The target is DNA polymerase V from an unclassified Loktanella, possibly a single domain of it.

Target sequence: MPVYQIDAPVLGEGHVVTLPILRASAGFPSPAGDDLEDEIDPIAWVVRHPASTFWWRVEGDCLWDVGIRDGDIIAVDRAGKRRLGRAVLAVVEGAVTAKILRKRDGKYFLAPANSREPFPDIELTEDSEIWGVIAGIVRRYDLA

Starting minibinder sequence: SIYDKMSREEQLERALYILDSIKIFFIIFYKAKVSGKGAGKPGLTPEEFKELYESYGEVLEQIKKDHPDVDLSKEDEAYKLLEKLLKEIEQ

All structures here are computed, not measured, as is every verdict on whether an edit strengthens, weakens or maintains binding.

## Candidate 1

Changing binder Ser1 to Trp and Ser21 to His weakens the modelled interaction relative to the starting design, which remains the baseline. In the first helix, Ser21 hydrogen-bonds to target Arg78 and rests against Trp131. His21 touches target Trp56 and Trp131 but loses that bond, while the terminal Trp1 reaches target Ile43. The pose shifts, and either edit could be responsible.

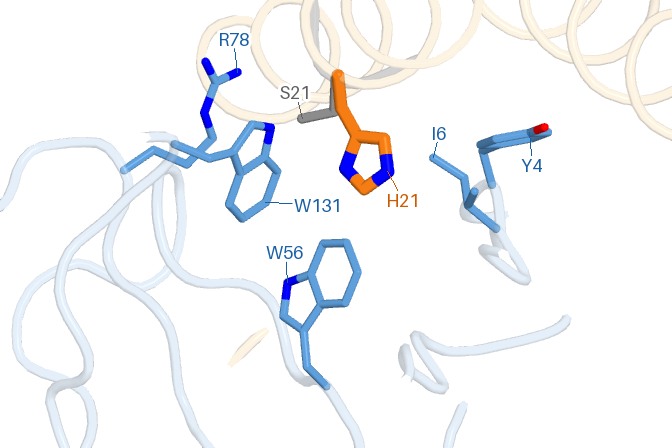
Binder Ser21 to His near target Trp56, Arg78 and Trp131, with the old side chain gray, the new one orange and target residues blue. The close-ups each come from a single predicted structure, whose polar contacts are dashed; the description keeps to bonds found in a majority of the models.

## Candidate 2

Binder Ala32 to His with Lys41 to Asn is predicted to be harmless. His32 lies against target Glu93 and Gly94, which alanine only grazes. Loop residue 41 leaves target Leu11 to touch Gly94 and hydrogen-bond to the Glu93 backbone. The shifted pose adds contacts without a net benefit, so neither edit is kept.

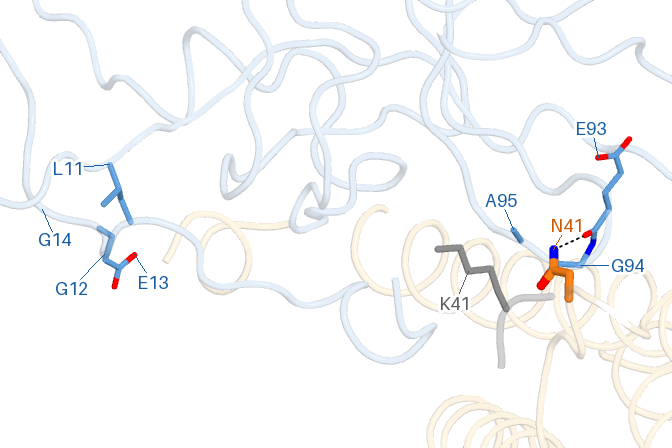
Binder Lys41 to Asn, with target Leu11, Glu93 and Gly94.

## Candidate 3

With binder Ile28 to Lys, the modelled interaction gets stronger. This first-helix lysine keeps isoleucine's contact with target Val91 and also reaches Asp127, hydrogen-bonding to its backbone. As the pose shifts, binder Phe29 gains target Ala95 and Val96, and binder Lys37 forms a salt bridge with Asp127. Lysine probably suits this border between a hydrophobic patch and an acidic loop because it has both a greasy stem and a positive tip. This becomes the baseline.

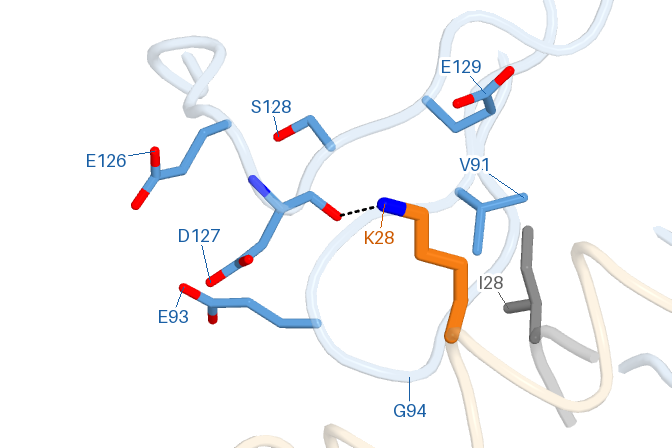
Binder Ile28 to Lys, with target Val91, Glu126, Asp127 and Glu129.

## Candidate 4

Binder Ser21 to Trp plus Ala32 to Gly is predicted to be harmful. Trp21 spreads over target Leu19, Phe54, Trp56 and Trp131 but gives up serine's bond to Arg78. Gly32 loses target Glu93, and the Lys37 salt bridge disappears as the binder moves. Bulk at 21 may displace the helix, and glycine may destabilize it. The baseline stands.

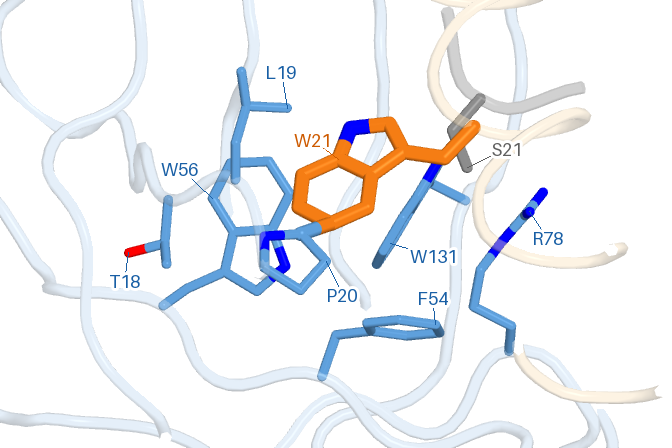
Binder Ser21 to Trp, with target Leu19, Phe54, Trp56, Arg78 and Trp131.

## Candidate 5

Editing binder Ser21 to Glu and Lys28 to Tyr makes the modelled interaction much weaker. No reliable pose emerges, so the new contacts are unknown. Glutamate could in principle pair with target Arg78 but may not fit serine's space, and tyrosine removes the positive charge beside target Asp127. Both are discarded.

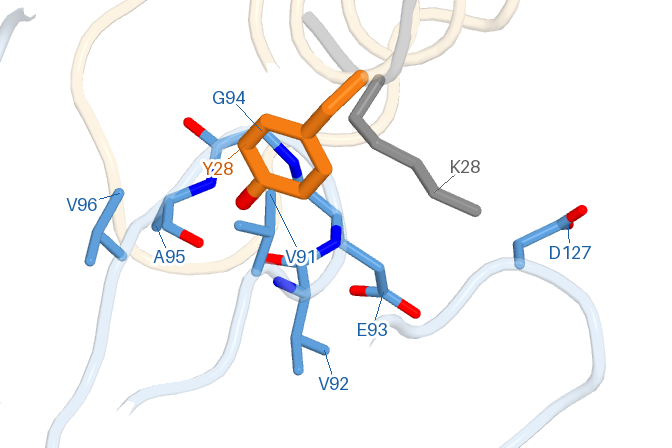
Binder Lys28 to Tyr, laid onto the baseline pose near target Val91 and Asp127.

## Candidate 6

Binder Ile2 to Arg and Phe29 to Arg together are predicted to be very harmful. The complex has no dependable arrangement. In the baseline, Ile2 nestles against target Ile43, Ala44, Val47 and Pro50, while Phe29 covers Val91, Gly94, Ala95 and Val96. Both patches are nonpolar and probably accommodate charge poorly. The baseline is unchanged.

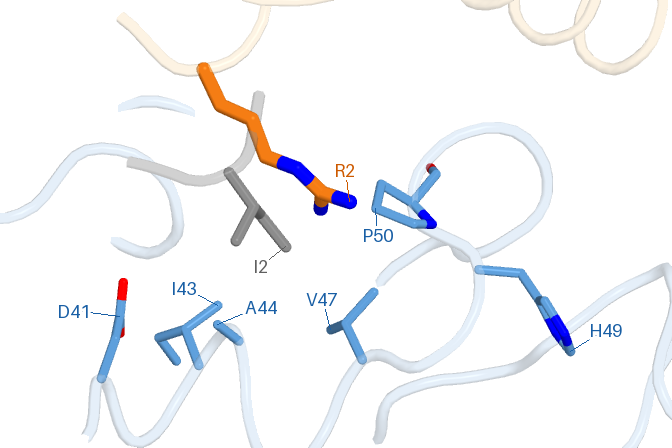
Binder Ile2 to Arg, laid onto the baseline pose among target Ile43, Ala44, Val47 and Pro50.

## Candidate 7

After binder Ala32 to Phe and Lys41 to His, the modelled interaction holds about level. Phe32 extends alanine's contact with target Glu93 to Gly94. His41 brushes target Leu11 and Glu93, where the baseline lysine has no steady partner. The pose shifts and the Lys37 salt bridge goes. A ring at 32 again seems tolerated without an evident reward, and neither edit is adopted.

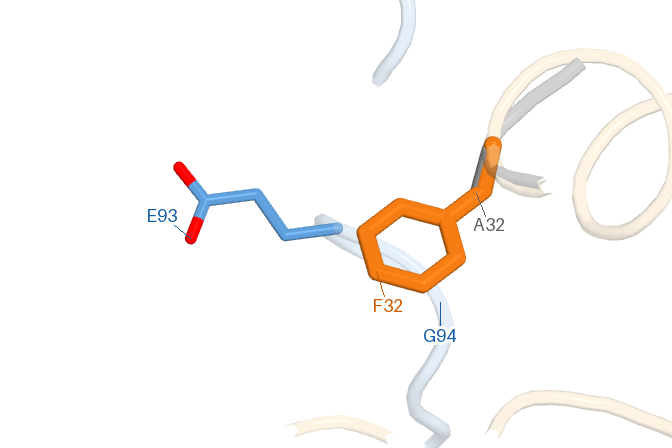
Binder Ala32 to Phe beside target Glu93 and Gly94, with the old binder laid onto the new pose.

## Candidate 8

On its own, binder Phe29 to Lys sharply weakens the modelled interaction. The binder cannot be placed with confidence. Unlike position 28, this site apparently needs a broad nonpolar face over target Val91, Gly94, Ala95 and Val96. This result could also be enough to explain candidate 6. Phe29 stays.

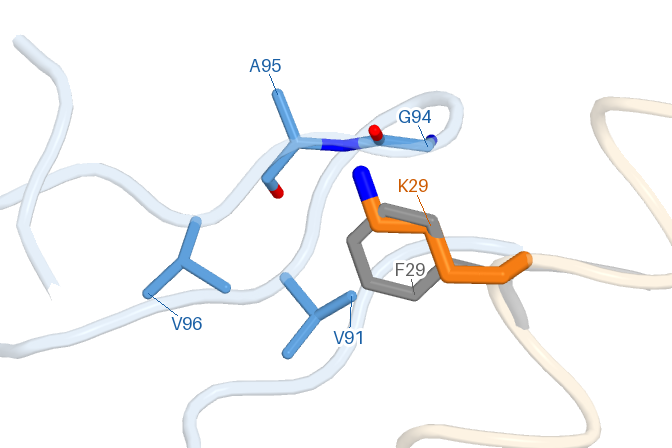
Binder Phe29 to Lys, laid onto the baseline pose by target Val91, Gly94, Ala95 and Val96.

## Candidate 9

Binder Thr45 to Ser with Ser55 to Lys is predicted to be helpful. Neither position, one in a loop and the other in the second helix, touches the target steadily before or after, so contacts do not explain the gain. Both edits enter the baseline.

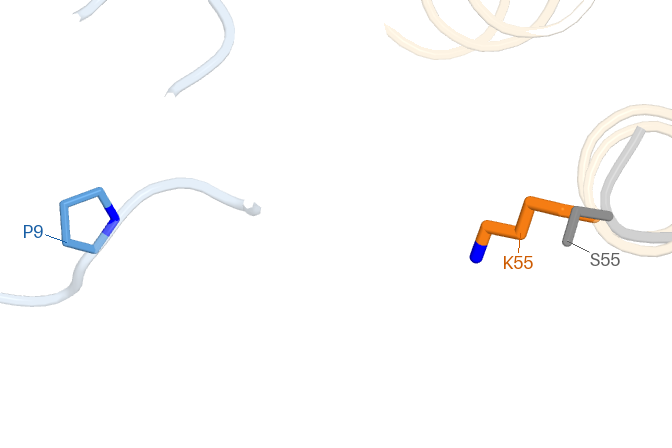
Binder Ser55 to Lys, with target Pro9.

## Candidate 10

The modelled interaction becomes far weaker with binder Tyr17 to Pro. No trustworthy pose remains. Tyrosine lies against target Ser52, Phe54 and Arg78. Proline removes that broad surface and lacks the backbone NH that a helix uses, so both packing and fold may suffer. The edit is dropped.

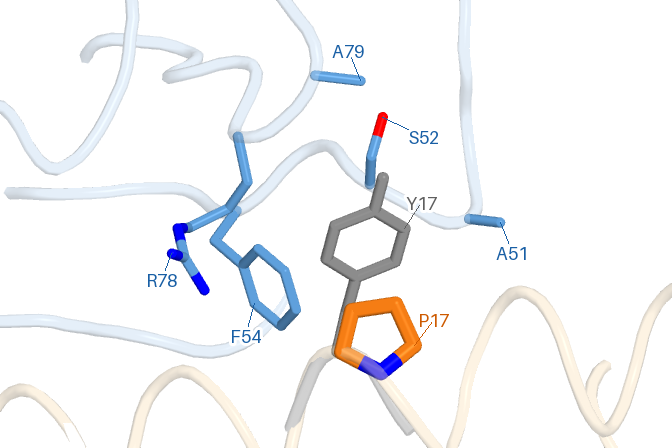
Binder Tyr17 to Pro, laid onto the baseline pose near target Ser52, Phe54 and Arg78.

## Candidate 11

Binder Ile18 to Thr and Ala32 to Gln prove very harmful in the prediction. In a shifted pose, residue 18 leaves target Phe54 for Pro9, and residue 32 trades Glu93 for Gly94. Binder Arg14 loses its bond to the target Ala51 backbone, and Lys28 stops packing against Asp127. Threonine may be too polar for Phe54, though its effect is not isolated. The baseline stands.

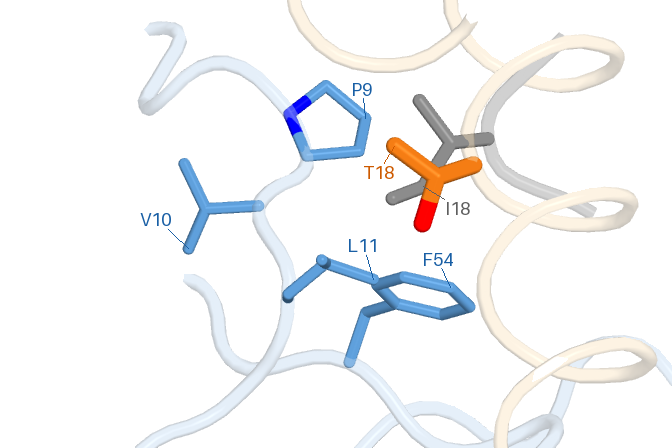
Binder Ile18 to Thr, with target Pro9 and Phe54.

## Candidate 12

With binder Tyr3 to Lys and Phe29 to Ile, the modelled interaction gets much weaker. Lys3 loses tyrosine's contact with target Pro50, and neighboring Ile2 lets go of target Ala44, Val47 and Pro50. Ile29 retains only Gly94 from phenylalanine's patch, suggesting that shape matters as well as hydrophobicity. Both sites lose contacts, and neither edit is kept.

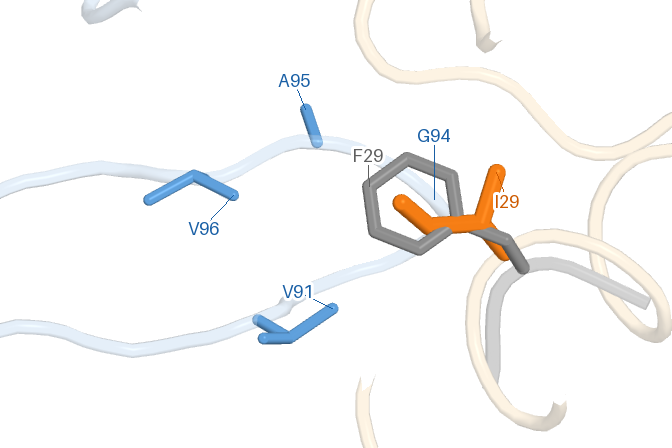
Binder Phe29 to Ile, with target Val91, Gly94, Ala95 and Val96.

## Candidate 13

Binder Ile18 to Val plus Glu48 to Ser strengthens the modelled interaction. Valine, shaped like threonine but nonpolar, keeps isoleucine's contact with target Phe54. Position 48, in the second helix, has no steady partner either way. Binder Lys41 gains a hydrogen bond to the target Glu93 backbone, while Arg14 and Lys28 lose theirs to the Ala51 and Asp127 backbones. These exchanges do not clearly explain the gain or credit either edit. Both join the baseline.

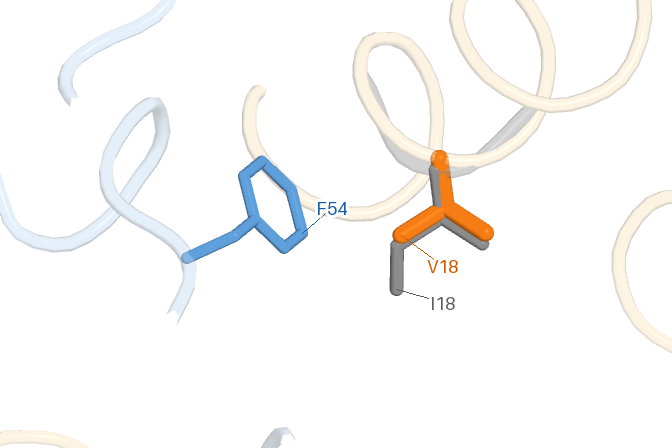
Binder Ile18 to Val beside target Phe54.

## Candidate 14

Changing binder Ile2 to Trp and Phe29 to His is predicted to do severe harm. The pose is left unresolved. Tryptophan may crowd isoleucine's site by target Val47 and Pro50, and histidine offers a smaller, more polar ring to the patch around target Val96. The baseline is retained.

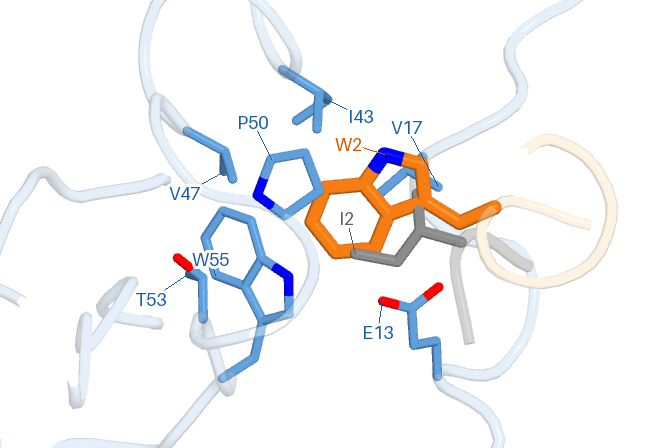
Binder Ile2 to Trp, with target Ile43, Val47, Pro50 and Trp55.

## Candidate 15

Binder Ser21 to Thr with Ile24 to Glu greatly weakens the modelled interaction. No convincing pose is found. Ile24 rests against target Glu129, so glutamate here would plausibly bring like charges together, while threonine adds bulk beside target Trp131. The pair is set aside.

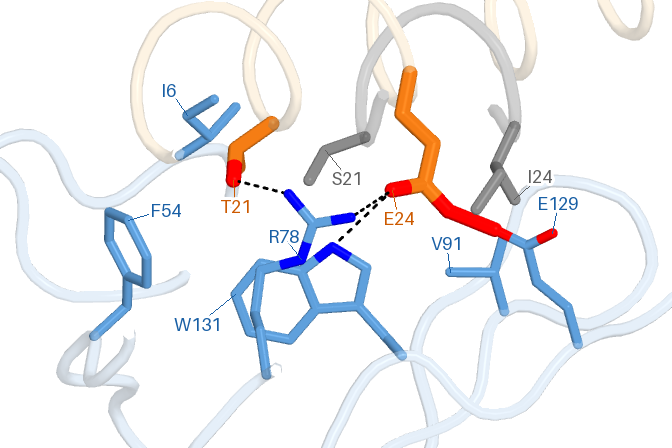
Binder Ser21 to Thr and Ile24 to Glu, with target Arg78, Glu129 and Trp131.

## Candidate 16

Alone, binder Ser21 to Thr is predicted to be harmful. Threonine keeps both the bond to target Arg78 and the Trp131 contact, yet the pose shifts and binder Phe25 picks up target Ala8. Preserving the bond is not enough, and limited room could explain every replacement tried at 21. The loss is milder than in candidate 15, implicating Glu24 there. Ser21 stays.

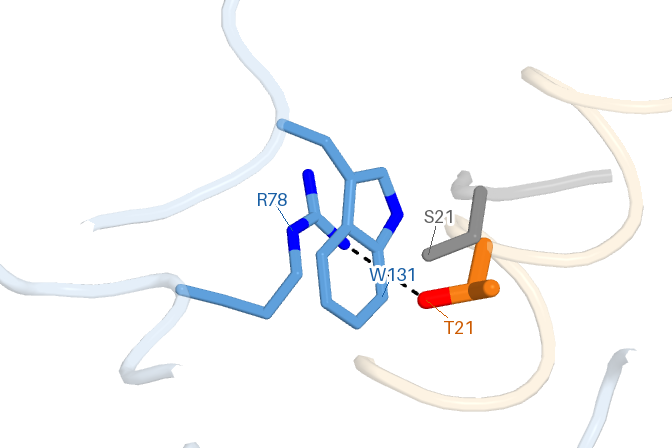
Binder Ser21 to Thr, with target Arg78 and Trp131.

## The resulting design

Candidate 13 is the best overall, with a confidently modelled interface and far stronger predicted binding than the start. It carries Ile18 to Val, Ile28 to Lys, Thr45 to Ser, Glu48 to Ser and Ser55 to Lys.

Final sequence: SIYDKMSREEQLERALYVLDSIKIFFIKFYKAKVSGKGAGKPGLSPESFKELYEKYGEVLEQIKKDHPDVDLSKEDEAYKLLEKLLKEIEQ

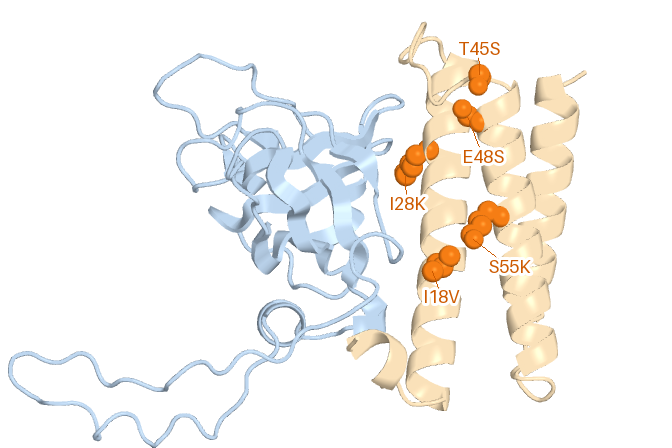
The final complex, with the target pale blue, the binder pale orange and side chains that differ from the start as orange spheres.

## What the target wants

The predictions favor a binder whose first helix carries most of the interface. Phe29 covers target Val91 and Gly94 through Val96, and the unedited Phe25 meets target Trp56, Val91, Val96 and Trp131. Tyr17 and a nonpolar residue at 18 lie against target Phe54. At the binder's N-terminus, Ile2 and Tyr3 supply nonpolar surface around target Pro50.

Among polar positions, the predictions favor a small serine at 21, bonded to target Arg78, and lysine at 28, reaching from target Val91 to the acidic stretch of Glu126, Asp127 and Glu129. Binder Asp20's salt bridge to Arg78 and Arg14's bonds to the target backbone persist in the final design but are untested.

The predictions argue against enlarging Ser21, replacing Phe29, putting proline at 17 or placing an acid at 24. Extra contacts alone are a poor guide: the larger residues tried at 21 and 32 touch more of the target without improving predicted binding.